# Minibinder substitutions against the YeeJ Big-1 domain

The target is the Big-1 domain of the inverse autotransporter adhesin YeeJ from Escherichia coli O157:H7.

Target sequence: QVTLNIPAQQVVTNNSDSVQLTATVKDPSNHPVAGITVNFTMPQDVAANFTLENNGIAITQANGEAHVTLKGKKAGTHTVTATLGNNNASDAQPVTFV

Starting binder sequence: SNLKITIDETSKVEEDKDGDLIQKVNLDVKLTSDSGKKVSGEFDPESPIPANMVKKLSEEQLRNLFSQIIPARIEAAIEYLKELL

Predicted complex (target, then binder):
């Protein structure tokens, strides 16, 4: 199970200010899972306007959380998707740039 | 409140037939409390990176990801054993 969290904030489209994306991974017993590869992606049609840390790939830590930063230069509300490398489970959440 | 922690760690990375990279780690972890109570465990976690993600990363980025996995696996093993003290 993966849950994507994005701070409820508006990010400036200056391609410098950033927001931290967090994916939390838990097993069926609700325990955090470390060492899971997570791929964070933006929609393909706008992806060139955004920069994800490490090309959107991070590893969950002992608390089950994987983090990347996101910045961009295209205004609007866009859907960010977090996808697990081990089983392709995913979650998606909106991010707003102004 | 002080713990003695002993960790013996080895790791390797293997590529499977599909191009996935798999980090295999062996951990031998021992905890000793101030009162002398002891717990220990051996852990063999595996961390796959699918081929489609491997293609997105440089060799340096892959090394960085694999290096991040080791501390995370050690921390998880320690936390598991602490629950047994």
């Amino acid at each position: 199970q993966v849950t994507l969290n994005i701070p409820a904030q508006q990010v400036v489209t200056n391609n410098s200010d950033s927001v931290q994306l967090t994916a939390t991974v838990k097993d069926p017993s609700n325990h955090p899972v470390a060492g899971i590869t997570v791929n964070f992606t933006m929609p393909q049609d706008v992806a060139a306007n955004f920069t994800l840390e490490n090309n959107g790939i991070a590893i969950t830590q002992a608390n089950g959380e994987a983090h990347v930063t996101l910045k961009g230069k295209k205004a609007g509300t866009h859907t960010v998707t977090a996808t697990l490398g081990n089983n392709n489970a995913s979650d998606a959440q909106p991010v707003t740039f102004v | 409140s002080n713990l003695k922690i002993t960790i013996d760690e080895t790791s390797k990375v293997e590529e499977d037939k599909d191009g996935d990279l798999i980090q295999k780690v062996n951990l031998d972890v021992k905890l000793t409390s101030d009162s002398g109570k002891k717990v220990s465990g051996e852990f063999d976690p595996e961390s796959p990176i699918p081929a489609n993600m491997v293609k997105k990363l440089s060799e340096e980025q892959l090394r960085n990801l694999f290096s991040q996995i080791i501390p995370a696996r050690i921390e998880a093993a320690i936390e598991y054993l602490k629950e047994l003290l």

All structures and effects on binding described here are computational predictions, not measurements.

## Step 1: L65F

Predicted affinity falls with L65F, so the starting design remains the incumbent, the best design so far. Leu65, in the binder's second helix, rests against target Ile59. With phenylalanine there, the binder cannot be placed reliably on the target. The larger, rigid ring may fit poorly where the two aliphatic side chains meet.

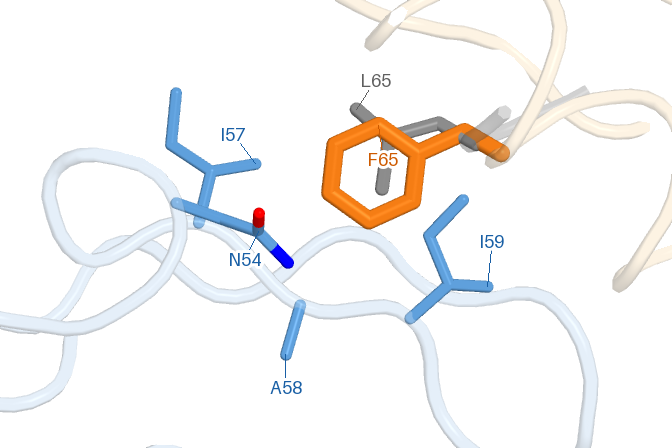
L65F near target Asn54, Ile57, Ala58 and Ile59, with the old side chain in gray, the new one in orange and target residues in blue. These views use one predicted model apiece and draw its polar contacts as dashes; only those that persist from model to model count as bonds in the text.

## Step 2: Q23V and P48I

Together, Q23V and P48I are expected to enhance affinity greatly, and the variant becomes the incumbent. Pro48, in the binder's fourth strand, only grazes target Thr37. Ile48 hydrogen-bonds to Thr37 through its backbone and lies against target Asn86. Binder Met53 also trades contact with target Gly85 for Val38.

Proline lacks a backbone NH, so replacing it plausibly helps this strand engage the target. Position 23, in the second strand, has no lasting target contact either way, though valine suits strands and may support the fold. The two effects cannot be separated.

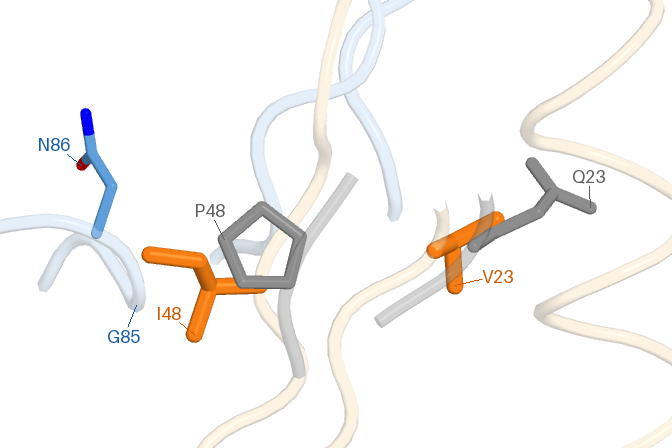
P48I and Q23V, with target Gly85 and Asn86.

## Step 3: R73H

R73H is predicted to be helpful and is carried forward. Arg73, in the binder's second helix, hydrogen-bonds to the backbone of target Ala34 and leans on Ala34 and Gly35. His73 gives up the bond and only brushes those residues, while binder Ala76 gains contact with target Ala62. The shorter side chain may let the helix settle against the target, outweighing the lost bond.

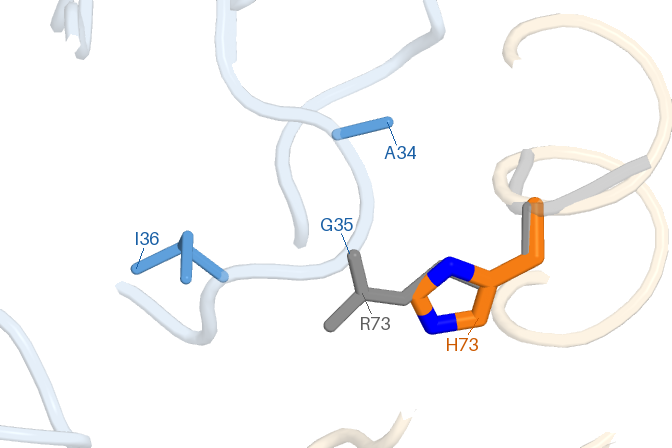
R73H beside target Ala34, Gly35 and Ile36.

## Step 4: H73A

H73A is expected to reduce affinity, so histidine stays. Alanine loses the light contact with target Ala34 and Gly35, and binder Ala76 no longer sits against target Ala62. Shortening alone is therefore unlikely to explain the previous gain. Position 73 seems to need some bulk to seat the helix.

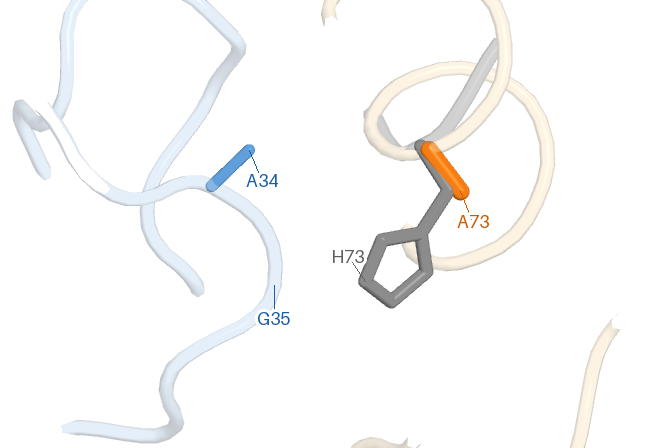
H73A beside target Ala34 and Gly35.

## Step 5: I48T, K56S and E75D

With I48T, K56S and E75D, predicted affinity falls and the incumbent stands. Binder Thr48 keeps the backbone bond to target Thr37 but loses contact with Asn86. Lys56, in the binder's first helix, hydrogen-bonds to target Asn39 and Asn55 and lies along Asn55 and Ile57, whereas the short Ser56 merely skims the latter pair. Binder position 75 stays in faint contact with target Ala62.

Binder Leu65 gains target Ile57, while Met53 loses target Val38. The losses at 48 and 56 are the likeliest causes, in unknown proportion.

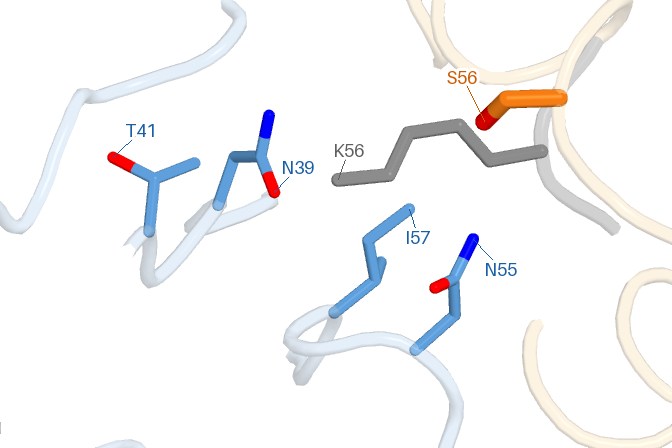
K56S with target Asn39, Thr41, Asn55 and Ile57.

## Step 6: N26D

N26D is predicted to be harmless but brings no gain, and is not kept. Neither residue at this position in the binder's second strand makes a lasting target contact, which probably explains why the added charge matters little.

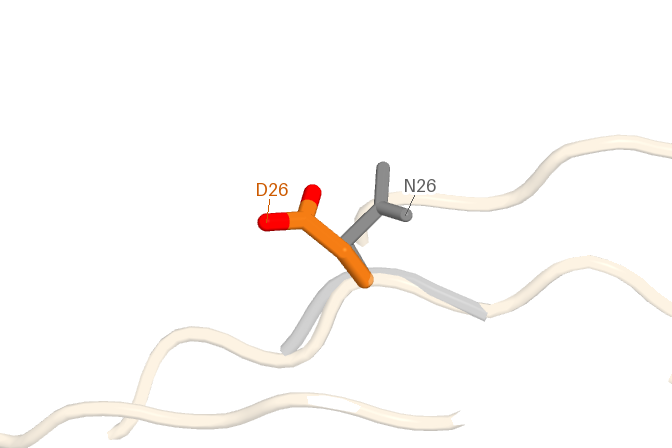
N26D, with no target residue near enough to draw.

## Step 7: P50N, Q61S and A76D

The combination of P50N, Q61S and A76D is predicted to be very harmful and is discarded. In the incumbent, the loop residue Pro50 rests on target Gly85. In the binder's second helix, Gln61 grazes target Asn54 and Ala76 meets target Ala62.

The variant has no dependable binding arrangement from which to read new contacts. Losing proline could loosen the loop, and aspartate puts a charge against a nonpolar methyl group, but neither effect is isolated.

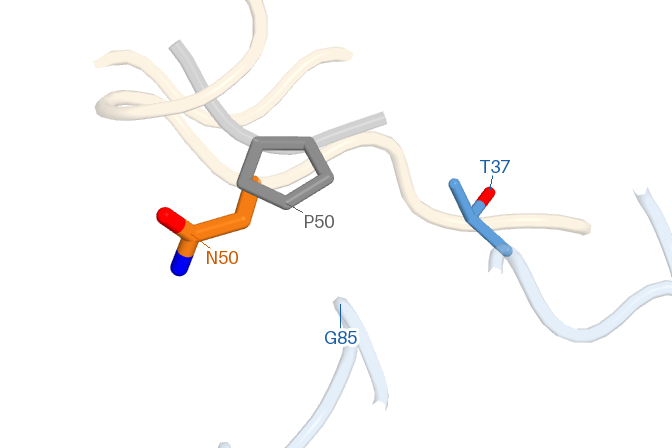
P50N near target Thr37 and Gly85.

## Step 8: I7V

Predicted affinity is essentially unchanged by I7V, and the incumbent keeps isoleucine. Both residues, in the binder's first strand, lack persistent contact with the target. Valine preserves the branched, hydrophobic character, so the fold presumably tolerates it.

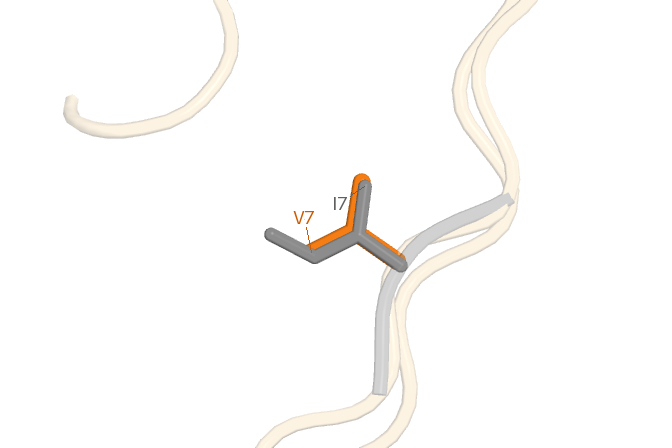
I7V, with no target residue within drawing range.

## Step 9: Q61T and A76Q

Q61T with A76Q is expected to reduce affinity sharply, and neither is retained. Binder Thr61 only brushes target Asn54 and Asn55. Binder Gln76 leaves target Ala62 to lie against Ala34 and hydrogen-bond to the backbone of Pro32 and Ala34.

Although binder Leu65 gains target Ile57, Met53 loses target Thr37 and Val38, and the Lys56 backbone loses its bond to target Asn55. The new bonds may come at the price of shifting the first helix out of place.

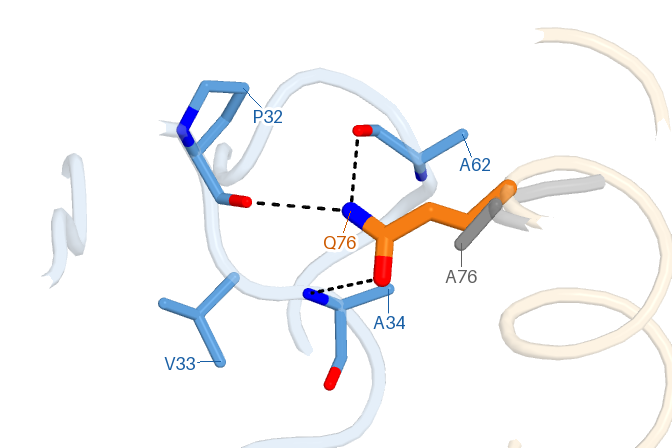
A76Q with target Pro32, Val33, Ala34 and Ala62.

## Step 10: V23Q and H73Y

Predicted affinity falls steeply with V23Q and H73Y, leaving the incumbent in place. The restored binder Gln23 has no lasting target contact, and Tyr73 only grazes target Gly35. Binder Leu57 gains target Asn54, and Ile69 gains target Gly35 and Gln61. However, binder Ser47 loses its hydrogen bond to the target's Gly35 backbone, Lys56 loses its bond to target Asn39, and Met53 leaves target Val38.

The larger ring may displace the binder, or Val23 may have been supporting the fold. This pairing cannot distinguish the two.

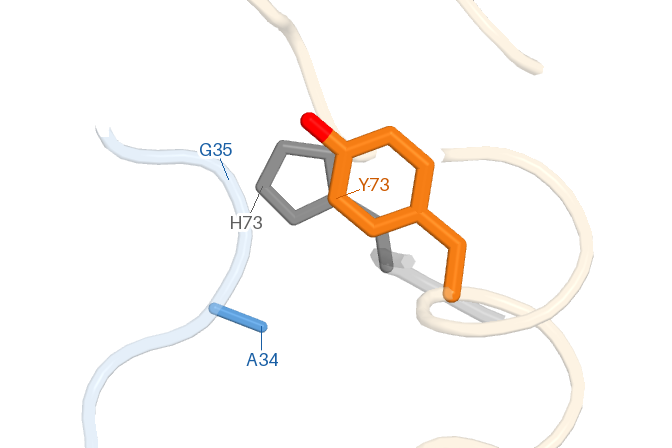
H73Y beside target Ala34 and Gly35.

## Step 11: K56T, Q61E and H73L

K56T, Q61E and H73L together are predicted to be strongly harmful and are dropped. The binder docks in a different orientation. Its Thr56 keeps none of lysine's contacts with target Asn39, Asn55 and Ile57, and its Glu61 is clear of target Asn54. Binder Leu73 lies loosely near target Thr37, Ile57 and Ile59 instead of Ala34 and Gly35. Losing Lys56 as an anchor could contribute, but any of the three substitutions might drive the move.

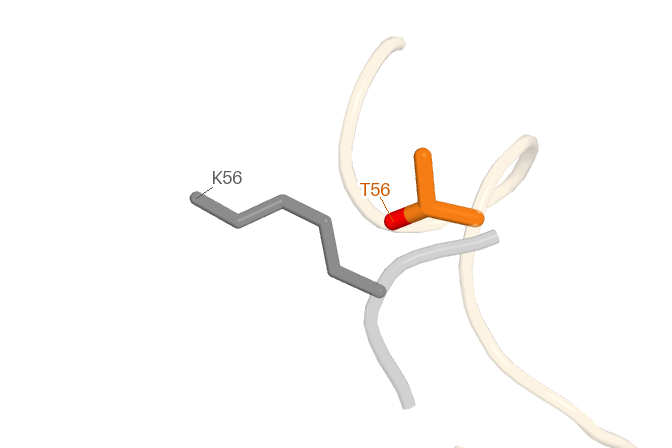
K56T, with the old binder laid onto the new pose and no target residue near enough to draw.

## Step 12: E75M

E75M is expected to leave affinity about where it is, so the incumbent is unchanged. Glutamate and methionine at this position in the binder's second helix both make only glancing contact with target Ala62. A hydrophobic side chain apparently finds little surface to bury here.

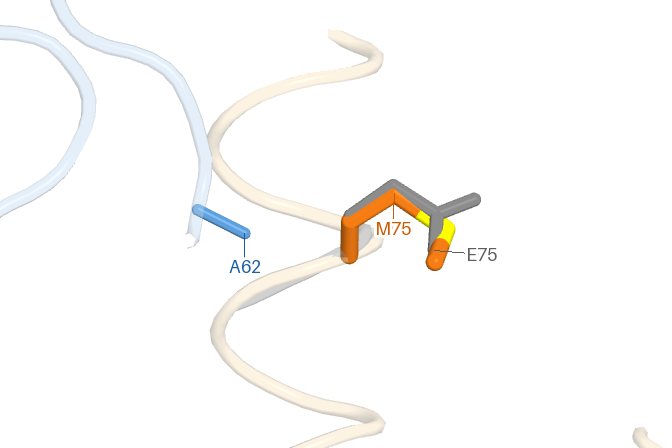
E75M near target Ala62.

## Step 13: E46D, M53I and Q68M

A large fall in predicted affinity follows E46D, M53I and Q68M, and none is kept. Met53, in the binder's first helix, spreads across target Thr37, Val38, Asn39 and Ile57, while Ile53 reaches only Asn39 and Ile57. Binder Asp46 loses glutamate's slight contact with target Gly35, and Met68 rests on target Ile59 as glutamine does.

Binder Leu65 gains target Ile57, but Lys56 loses part of its hold on target Asn55. Methionine's long, flexible chain probably covers this strand surface better than branched isoleucine, although M53I is not tested alone.

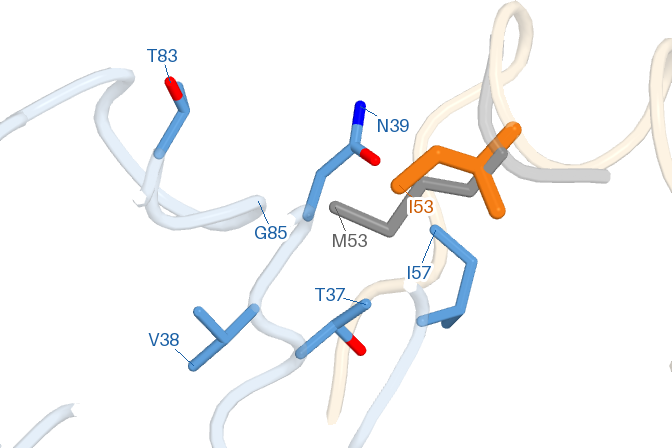
M53I with target Thr37, Val38, Asn39, Ile57, Thr83 and Gly85.

## Step 14: I48Q, I49N and H73S

I48Q, I49N and H73S are expected to reduce affinity greatly, and the incumbent stays. In the incumbent, Ile48 engages target Thr37 and Asn86, Ile49 grazes Thr37, and His73 brushes target Ala34 and Gly35. The variant's placement is too uncertain to assign contacts. Making both isoleucines polar may unsettle the fourth strand, and serine, like alanine, may be too small at 73.

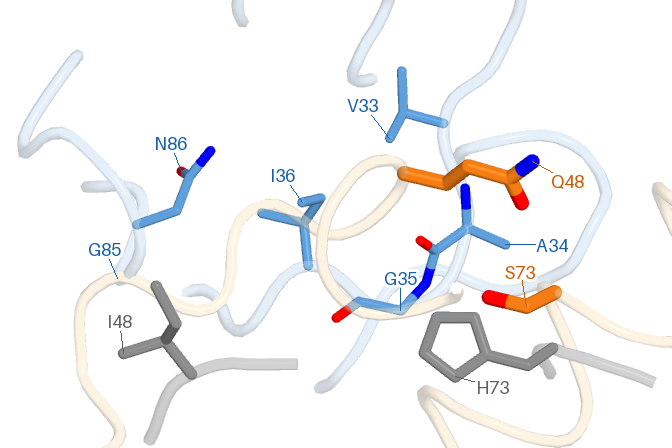
I48Q and H73S, with the variant laid onto the earlier design's pose, near target Val33, Ala34, Gly35, Ile36, Gly85 and Asn86.

## Step 15: I48V, I49E and Q68Y

Predicted affinity falls a long way with I48V, I49E and Q68Y, so this set is discarded. No reliable complex emerges. The substitutions affect the binder strand that meets target Thr37 and Asn86, and the helix position where Gln68 meets target Ile59. Valine is a mild change, which casts more suspicion on the charge at 49 or the bulky ring at 68, without establishing either.

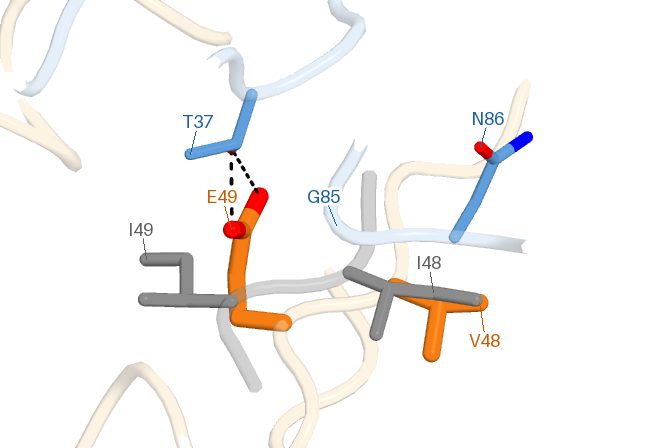
I48V and I49E near target Thr37, Gly85 and Asn86.

## Step 16: E75D

On its own, E75D is predicted to be harmless, with no benefit to carry forward. Binder Asp75 skims target Ala62 just as glutamate does. This supports the inference that the loss in step 5 comes from I48T, K56S or both.

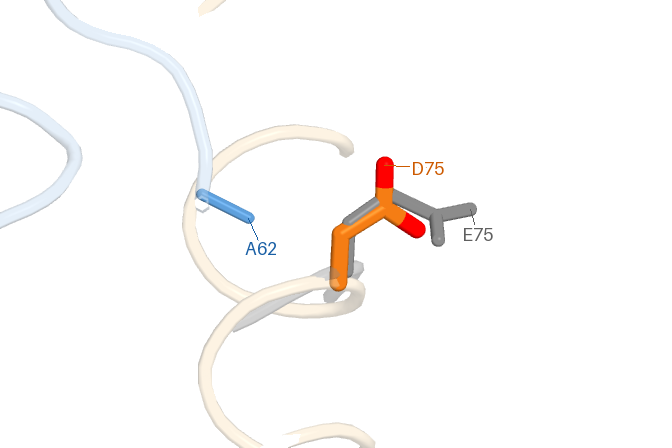
E75D near target Ala62.

## Step 17: Q61N, P71T and E79L

Predicted affinity rises with Q61N, P71T and E79L, and the variant becomes the incumbent. All three lie in the binder's second helix. Asn61 hydrogen-bonds to target Asn54, which glutamine only grazes, so the shorter amide seems better placed. Leu79 adds a nonpolar contact with target Ala62, where glutamate has no lasting one. Position 71 has no persistent target contact before or after, though removing proline may regularize the helix. The gain cannot be assigned to any one substitution.

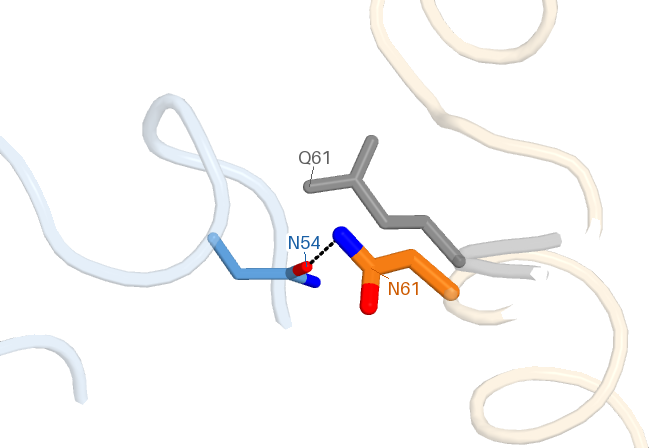
Q61N beside target Asn54.

## The resulting design

The design from step 17 is the best overall. It carries Q23V, P48I, Q61N, P71T, R73H and E79L, its interface is modelled with confidence, and its predicted affinity is far above that of the starting design.

Final binder sequence: SNLKITIDETSKVEEDKDGDLIVKVNLDVKLTSDSGKKVSGEFDPESIIPANMVKKLSEENLRNLFSQIITAHIEAAILYLKELL

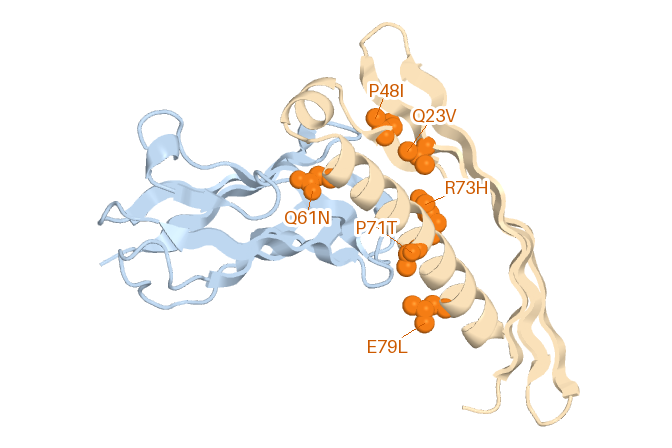
The whole final complex, with the target in pale blue, the binder in pale orange and side chains that differ from the start as orange spheres.

## What this target wants from a binder

The predictions favor a binder strand that hydrogen-bonds along target Gly35 and Thr37, here through Ser47 and the backbone of Ile48. Hydrophobic Ile48 and the nearby Pro50 also cover target Asn86 and Gly85. In the first helix, long side chains appear to suit best: Met53 spans target Thr37 to Asn39 and Ile57, and Lys56 bonds to target Asn39 and Asn55.

Aliphatic residues are favored over the target's exposed isoleucines, with binder Leu57 on Ile57 and binder Leu65 and Ile69 on Ile59. The best design also offers a short amide, Asn61, to target Asn54, and nonpolar Ala76 and Leu79 to target Ala62. Histidine is preferred to arginine or alanine at binder position 73, and Val23 is worth retaining although its own role is unresolved. Binder positions 7, 26 and 75 tolerate the substitutions tried.

Single substitutions argue against phenylalanine at binder position 65 and alanine at 73. Less certainly, since they occur only in combinations, the predictions disfavor polar residues at 48 to 50, shorter side chains at 53 and 56, tyrosine at 68 or 73, and larger polar residues at 76. A new hydrogen bond does not by itself raise predicted affinity, particularly when established contacts elsewhere are lost.